# Substitutions in a nanobody against a neutral zinc metallopeptidase

Our target is a neutral zinc metallopeptidase from Alphaproteobacteria, possibly a single domain of it: MTAPDLERFDALARAAYQRLPAAFRALCGNVVIHVAEEPEPEILREMGISDPLELSGLFEGVPFGEAEDAAPSHVHLYRRAILAEAAEEGIGLEELVTHVLVHEIGHHFGLSDEDMHAIEEAAE

Our starting binder is this nanobody: QVQLVESGGGLVQPGGSLRLSCAASGFTFSRYAMTWVRQAPGKGPEWIAVITSEDRTRRTDSTKGRFTISRDNAKNTLYLQMTSLKPEDTALYYCAKLGSDPEDSEYRGPGTQVTVSS

Predicted structure:
């Protein structure tokens, strides 16, 4: 019923990540999940975004391929944008968080739409 | 219907090498990321390596770089080259599509046994 606060949103995001298939999480390597209400102003400026509600997530990671012991990747989820999209589209919050996680990470690693769809279904 | 059939396992002495194969059919193999997973007796599944449709790879740290995944899309075949084998590598090895549940037998092959022993 009620929208989760930031602490509960963080717990929801971490649980959603842990439900993803183990092979996908291993592809990601060491991942740190960050939640925030909105992107930092520097991020919005760098991406040319004026409305913080336009950015639901952001993946910052090392180049795929060579460095298997590379520094951790960072996945950012933005609570206000995700809640707004879930309400607007009539989508369950957990389903949308899973979708954002899979697609931010999957696009970075060059996964196909078919791969990402299968990963989301396995997380259910 | 998706079918995956693993081969190439067997009994090998410590320090030995094996090449596992996974023959795929029933789907467009070249469009999917593929994985190798192993399961030792009494343990849960442990993924080993993944290869994307564009031949990018990543592997688990636990094997310390001794195993290399590859694919041949013309032959619809996935490979795992294993070297410097150790007794702790003893397990059932099977392949799967990246998004498959490794415990769901419908979406994986029967596996190939690797036993590393003196």
């Amino acid at each position: 019923m009620t929208a989760p606060d930031l602490e509960r949103f963080d717990a929801l995001a971490r649980a959603a990540y842990q439900r993803l298939p183990a092979a996908f999480r291993a592809l990601c390597g060491n991942v740190v999940i960050h939640v925030a209400e909105e992107p930092e102003p520097e991020i919005l400026r760098e991406m040319g975004i004026s409305d913080p509600l336009e950015l639901s997530g952001l993946f910052e990671g090392v180049p795929f391929g060579e460095a298997e012991d590379a520094a951790p990747s960072h996945v950012h989820l933005y609570r206000r944008a995700i809640l707004a999209e879930a309400a607007e589209e009539g989508i369950g919050l957990e389903e949308l968080v899973t979708h954002v996680l899979v697609h931010e990470i999957g696009h970075h690693f060059g996964l196909s739409d078919e791969d990402m769809h299968a990963i989301e279904e396995a997380a259910e | 219907q998706v079918q995956l059939v693993e081969s190439g396992g067997g009994l090998v002495q410590p320090g030995g090498s094996l090449r596992l194969s996974c023959a795929a059919s029933g789907f467009t193999f070249s469009r999917y990321a593929m994985t190798w997973v192993r399961q030792a007796p009494g343990k849960g599944p442990e993924w080993i390596a993944v290869i994307t449709s564009e031949d990018r790879t990543r592997r688990t740290d636990s094997t310390k770089g001794r195993f290399t995944i590859s694919r041949d899309n013309a032959k619809n075949t996935l490979y795992l080259q294993m070297t410097s084998l150790k007794p702790e590598d003893t397990a059932l090895y099977y392949c799967a599509k990246l998004g498959s549940d490794p415990e769901d037998s419908e979406y994986r092959g029967p596996g190939t046994q690797v036993t590393v022993s003196s």

Let's begin with the site. The target offers a hydrophobic patch that includes Ala23, Phe24, Leu27, Leu111 and Ile119, along with Phe64 in a loop and a polar stretch at Ser112, Glu114 and Asp115. The nanobody meets it with all three CDR loops and its framework Trp47. Numbering is sequential along each chain, without an antibody scheme.

Every structure and outcome here is a computed prediction, untested by experiment. A script picks the substitutions, and we compare each candidate with the incumbent, the best design so far.

## A33R

We start in CDR1, where arginine replaces Ala33, which makes a backbone hydrogen bond to the target's Asp115. The variant's predicted affinity sinks below the incumbent's. The model cannot place it reliably. Arginine near an aspartate sounds attractive, but there may be too little room.

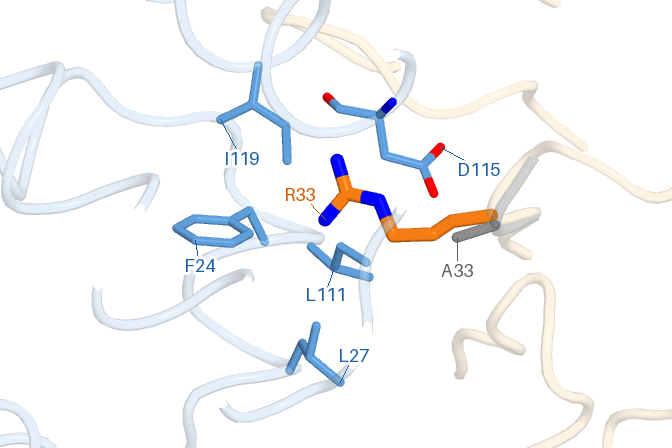
A33R is laid onto the earlier pose, with the old side chain gray, the new one orange, and target residues including Leu111 and Asp115 blue. The close-ups each come from a single predicted structure, whose polar contacts are dashed; the text goes by what most predictions agree on, which may be fewer bonds.

## R56I

In CDR2, Arg56 rests against the target's Phe64, and this candidate makes it isoleucine. The variant shows better predicted binding and becomes the incumbent. Ile56 touches both Phe64 and Phe109 on the target, while the binder's Thr52 picks up target Leu27. A compact hydrocarbon probably suits those rings better than a long, charged side chain.

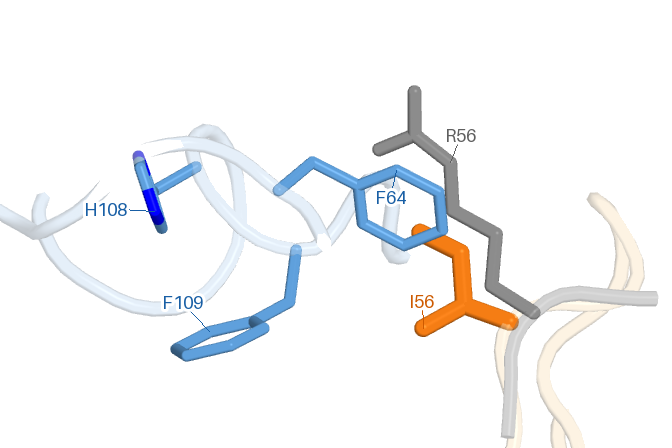
R56I is shown with target Phe64, His108 and Phe109.

## T57F

Next door, Thr57 only grazes the target's Glu66. What does phenylalanine do here? Our model estimates that T57F leaves binding about the same, so threonine stays. The ring just brushes target Phe64, perhaps burying too little to matter, and a new salt bridge from binder Lys64 to target Asp69 brings no evident gain.

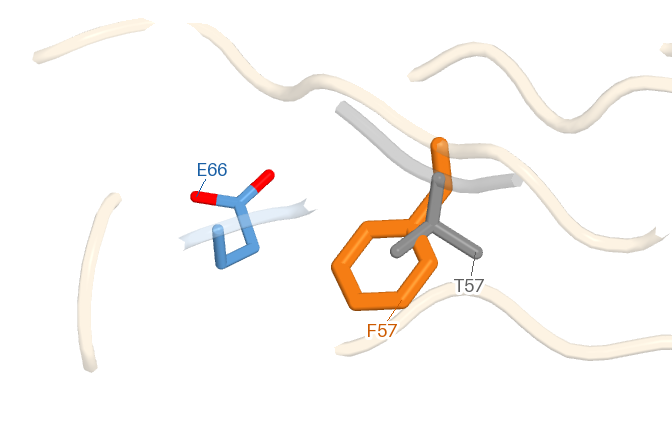
T57F is shown with target Glu66.

## T52L

Thr52, also in CDR2, lies against the target's Leu27 and Leu111, and now becomes leucine. With T52L, the complex is predicted to form less readily. Leu52 keeps both contacts and even adds target Phe109. Touching more need not mean fitting better, and the larger side chain may crowd this spot.

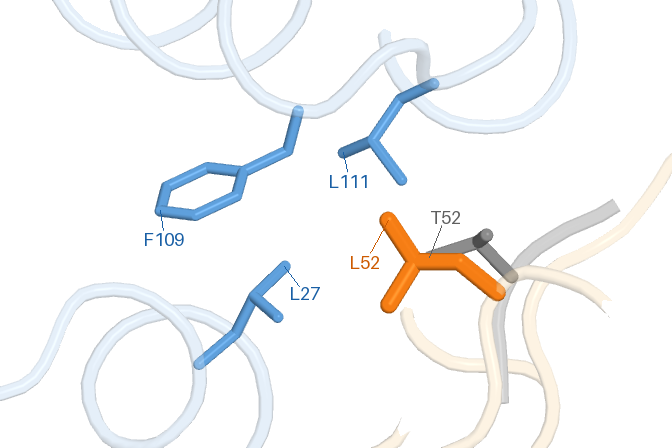
T52L is shown with target Leu27, Phe109 and Leu111.

## G99A

We move to CDR3, where alanine replaces Gly99, which skims the target's Pro21, Ala118, Ile119 and Ala122. Predicted affinity rises above the incumbent's, so G99A is carried forward with R56I. Ala99 settles against target Ala118 and Ile119, although the binder's Leu98 loses its contact with the latter. The methyl group plausibly fills a small gap, and may also steady the loop.

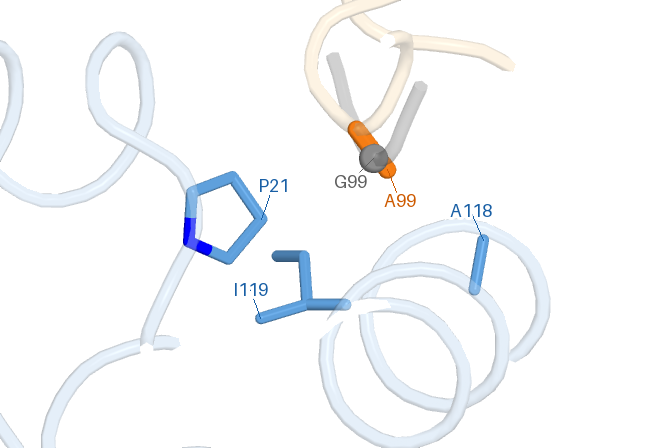
G99A is shown with target Pro21, Ala118 and Ile119.

## T57F alongside Ala99

Phenylalanine returns at position 57, where the incumbent's threonine now has no consistent partner. The variant shows essentially unchanged binding in the model and is set aside. Phe57 finds no lasting contact either. Binder Lys64 again pairs with target Asp69, and binder Leu98 regains target Ile119, without apparent benefit.

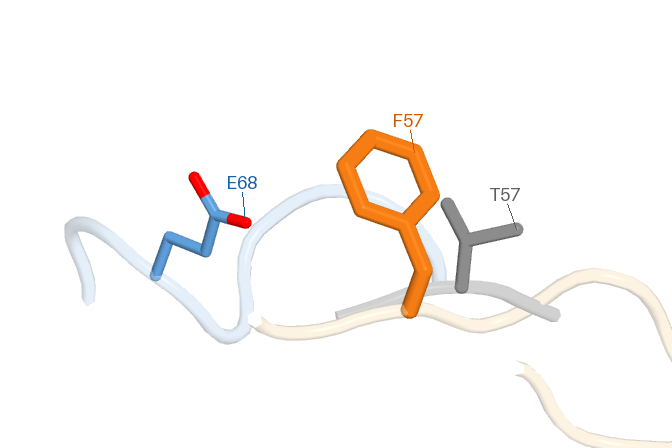
T57F is shown with target Glu68.

## L98D

Leu98 in CDR3 nestles against the target's Ala23, Phe24 and Leu111. This candidate puts aspartate there. Our model estimates that L98D greatly diminishes binding. No dependable arrangement emerges, probably because a charge among nonpolar residues must give up water without finding a partner.

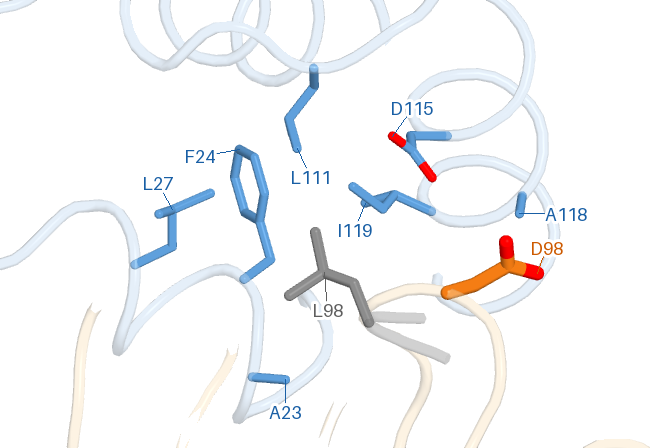
L98D is shown with target residues including Ala23, Phe24 and Leu111.

## R31K

Back in CDR1, lysine replaces Arg31, which makes a backbone hydrogen bond to target Ser112 and a salt bridge with target Glu114. After R31K, the complex is expected to form about as readily, and arginine stays. Lysine preserves both interactions and also leans on Glu114, so either positive side chain seems to serve.

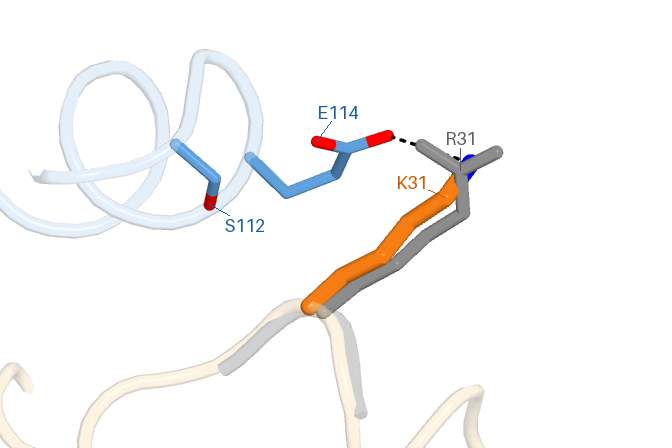
R31K is shown with target Ser112 and Glu114.

## A99F

Now the binder's Ala99, seated on target Ala118 and Ile119, grows into phenylalanine. Predicted affinity stays roughly level with the incumbent's, so we keep alanine.

Underneath that result, the nanobody shifts. Phe99 reaches target Ala23, Phe24, Leu111, Asp115 and Ile119, and binder Pro102 meets target Glu121. Meanwhile, binder Trp47 leaves target Ala23 and Ala26, and binder Leu98 leaves target Phe24. Gains and losses appear to cancel.

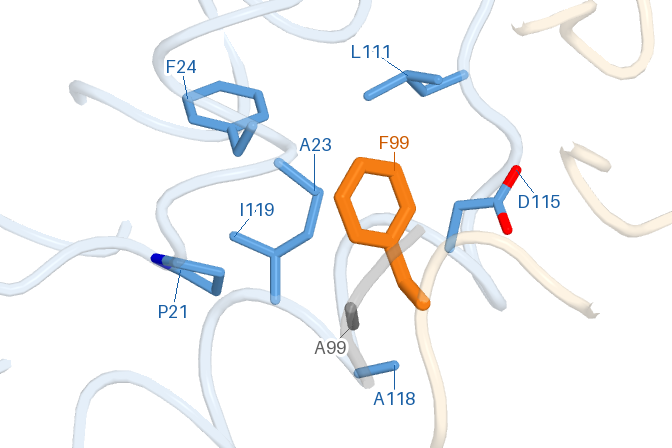
A99F is shown with target residues including Phe24, Leu111 and Ile119.

## T52Q

The binder's Thr52, currently touching target Leu111, becomes glutamine. This variant shows much poorer predicted binding. Its placement is uncertain, but a longer, polar side chain is plausibly hard to accommodate on a close, hydrophobic surface.

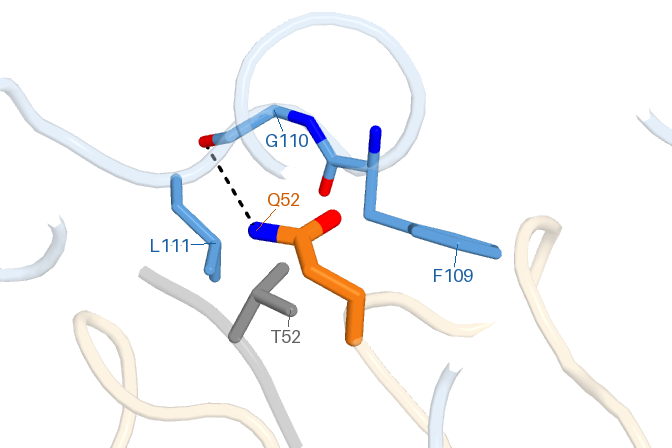
T52Q is shown with target Phe109, Gly110 and Leu111.

## A33N

Here asparagine replaces the binder's Ala33, with its backbone hydrogen bond to target Asp115. Our model estimates that A33N sharply diminishes binding. It offers no trustworthy geometry to inspect. As with arginine, we can suspect a lack of space where the backbone approaches the target.

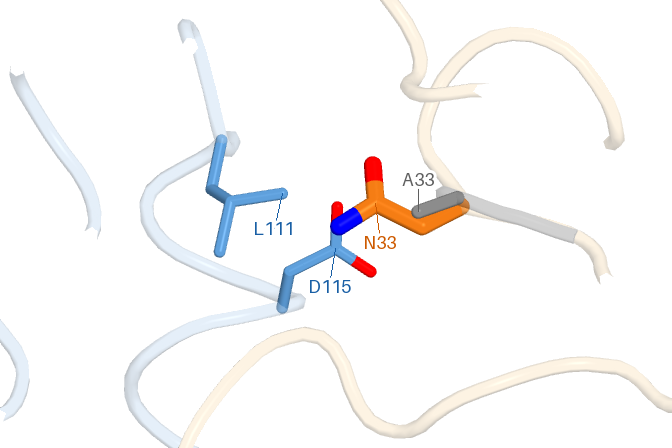
A33N is laid onto the earlier pose beside target Leu111 and Asp115.

## Y32I

Tyr32 in CDR1 lies against the target's Glu114, and this candidate swaps it for isoleucine. With Y32I, the complex is predicted to form more readily, and the substitution joins R56I and G99A in the incumbent. Ile32 touches that same glutamate, so the contacts do not explain the gain.

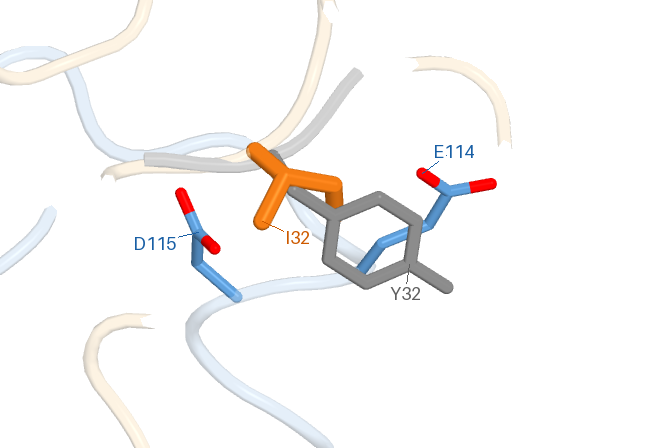
Y32I is shown with target Glu114 and Asp115.

## R58I

Arg58 in CDR2 lies along the target's Leu27 and hydrogen bonds to its backbone. Suppose it becomes isoleucine. The variant's predicted affinity falls far below the incumbent's. The model settles on no clear complex. Isoleucine's side chain cannot donate that hydrogen bond, which may be an important anchor.

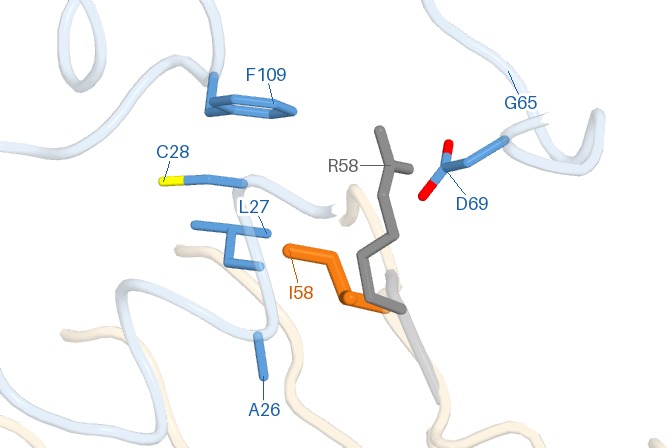
R58I is laid onto the earlier pose near target residues including Ala26, Leu27 and Asp69.

## A33V

Valine now takes the place of binder Ala33, the backbone partner of target Asp115. The variant shows far poorer binding in the model. The hydrogen bond survives, and Val33 presses against Asp115. But the binder's Arg31 loses its salt bridge to target Glu114, while its Thr52 and Glu54 lose target Leu111 and Gly110, respectively. The added bulk probably pushes neighbouring contacts apart.

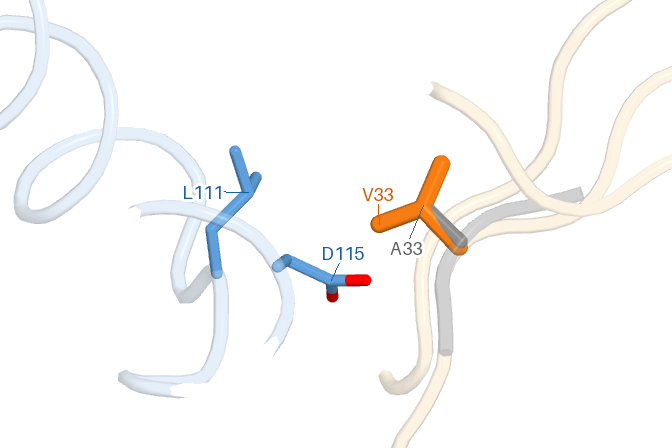
A33V is shown with target Leu111 and Asp115.

## A99I

In CDR3, isoleucine replaces Ala99, which contacts target Ala118 and Ile119. Our model estimates that A99I diminishes binding. Ile99 keeps both partners and adds target Pro21, and binder Thr52 gains a hydrogen bond to the backbone of target Phe109. However, the binder's Ile32, Trp47 and Leu98 lose target Glu114, Ala23 and Phe24, respectively. As with phenylalanine, bulk here seems to cost contacts elsewhere, this time with less compensation.

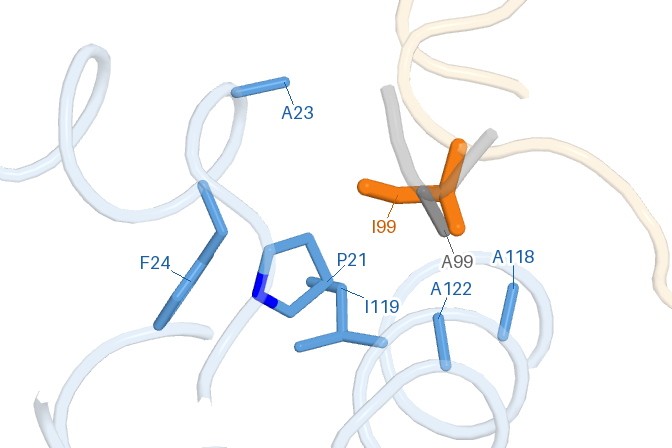
A99I is shown with target residues including Pro21, Ala118 and Ile119.

## L98Y

The binder's Leu98, now against target Ala23, Phe24 and Ile119, becomes tyrosine. After L98Y, the complex is predicted to form much less readily. No convincing fit appears. The rigid ring may be too large, and its hydroxyl, like aspartate's charge, may be ill suited to the nonpolar patch.

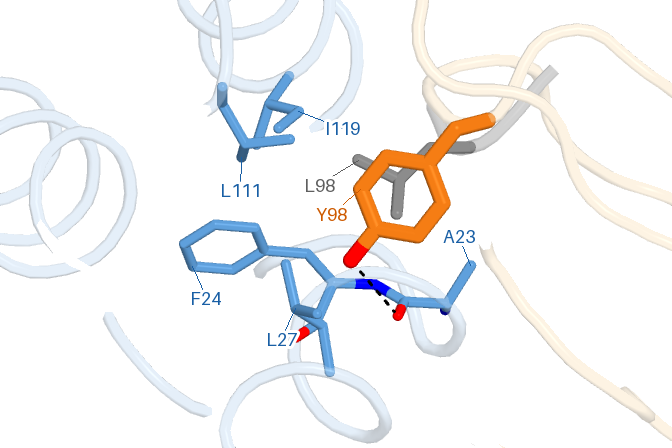
L98Y is shown with target residues including Ala23, Phe24 and Ile119.

## S53Q

Ser53 in CDR2 makes only glancing contact with target Gly110 and Ser112, and glutamine replaces it. Predicted affinity drops below the incumbent's. Yet Gln53 rests on target Leu111 and hydrogen bonds to target Ser112 and Asp115. These contacts look helpful and leave the decline unexplained.

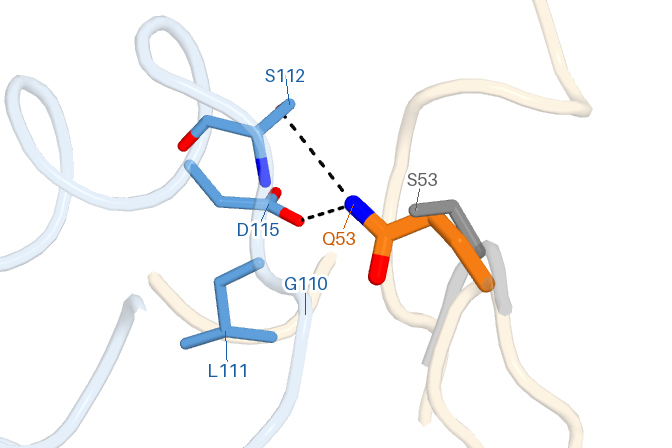
S53Q is shown with target Gly110, Leu111, Ser112 and Asp115.

## R58L

This candidate puts leucine at binder Arg58, which holds target Leu27 through packing and a hydrogen bond to its backbone. The variant shows much poorer predicted binding. Its position on the target is unresolved. Leucine, like isoleucine, lacks arginine's reach and hydrogen bond donors, suggesting that hydrophobic contact alone is insufficient here.

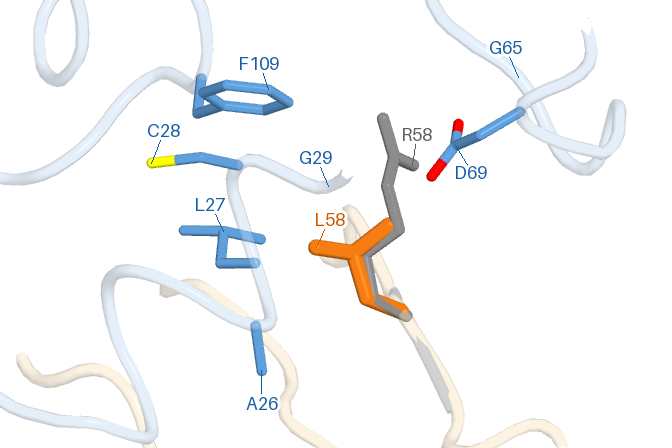
R58L is laid onto the earlier pose near target residues including Ala26, Leu27 and Asp69.

## What this target wants from a binder

The best design combines Y32I, R56I and G99A. It is predicted to bind far better than the start, with moderate confidence in the modelled interface.

Here is its sequence: QVQLVESGGGLVQPGGSLRLSCAASGFTFSRIAMTWVRQAPGKGPEWIAVITSEDITRRTDSTKGRFTISRDNAKNTLYLQMTSLKPEDTALYYCAKLASDPEDSEYRGPGTQVTVSS

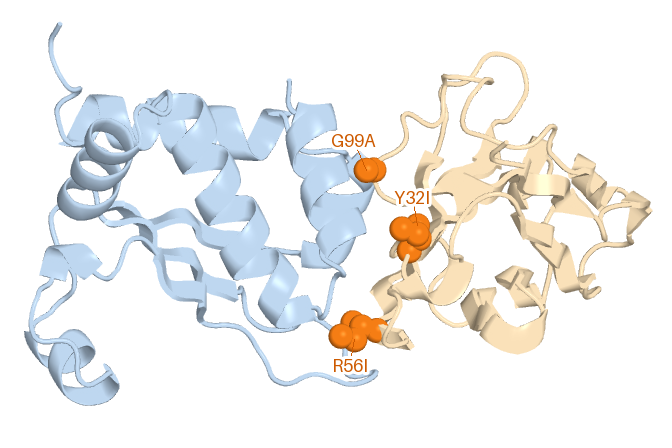
The whole final complex shows the target in pale blue, the binder in pale orange, and the side chains that differ from the start as orange spheres.

The predictions favor modestly sized aliphatic side chains on this target's hydrophobic surfaces. The binder's Leu98 covers target Ala23, Phe24 and Ile119, its Ala99 meets target Ala118 and Ile119, and its Ile56 lies against target Phe64 and Phe109. The binder's Trp47 and Val50 add packing, though neither is varied here.

They also favor particular polar contacts: binder Arg58 reaching the backbone of target Leu27, binder Ala33 making its backbone bond to target Asp115, and arginine or lysine at binder position 31 pairing with target Glu114. Next door at 32, isoleucine is preferred to tyrosine, for reasons that remain unclear.

What should we avoid in the binder? The predictions argue against enlarging Ala33, Thr52 or Ser53, putting aspartate or tyrosine at 98, and trading Arg58 for an aliphatic residue. Phenylalanine at 57 brings no gain, nor do the residues larger than alanine tried at 99. Above all, they favor side chains that fit the available space while leaving the surrounding interface largely intact.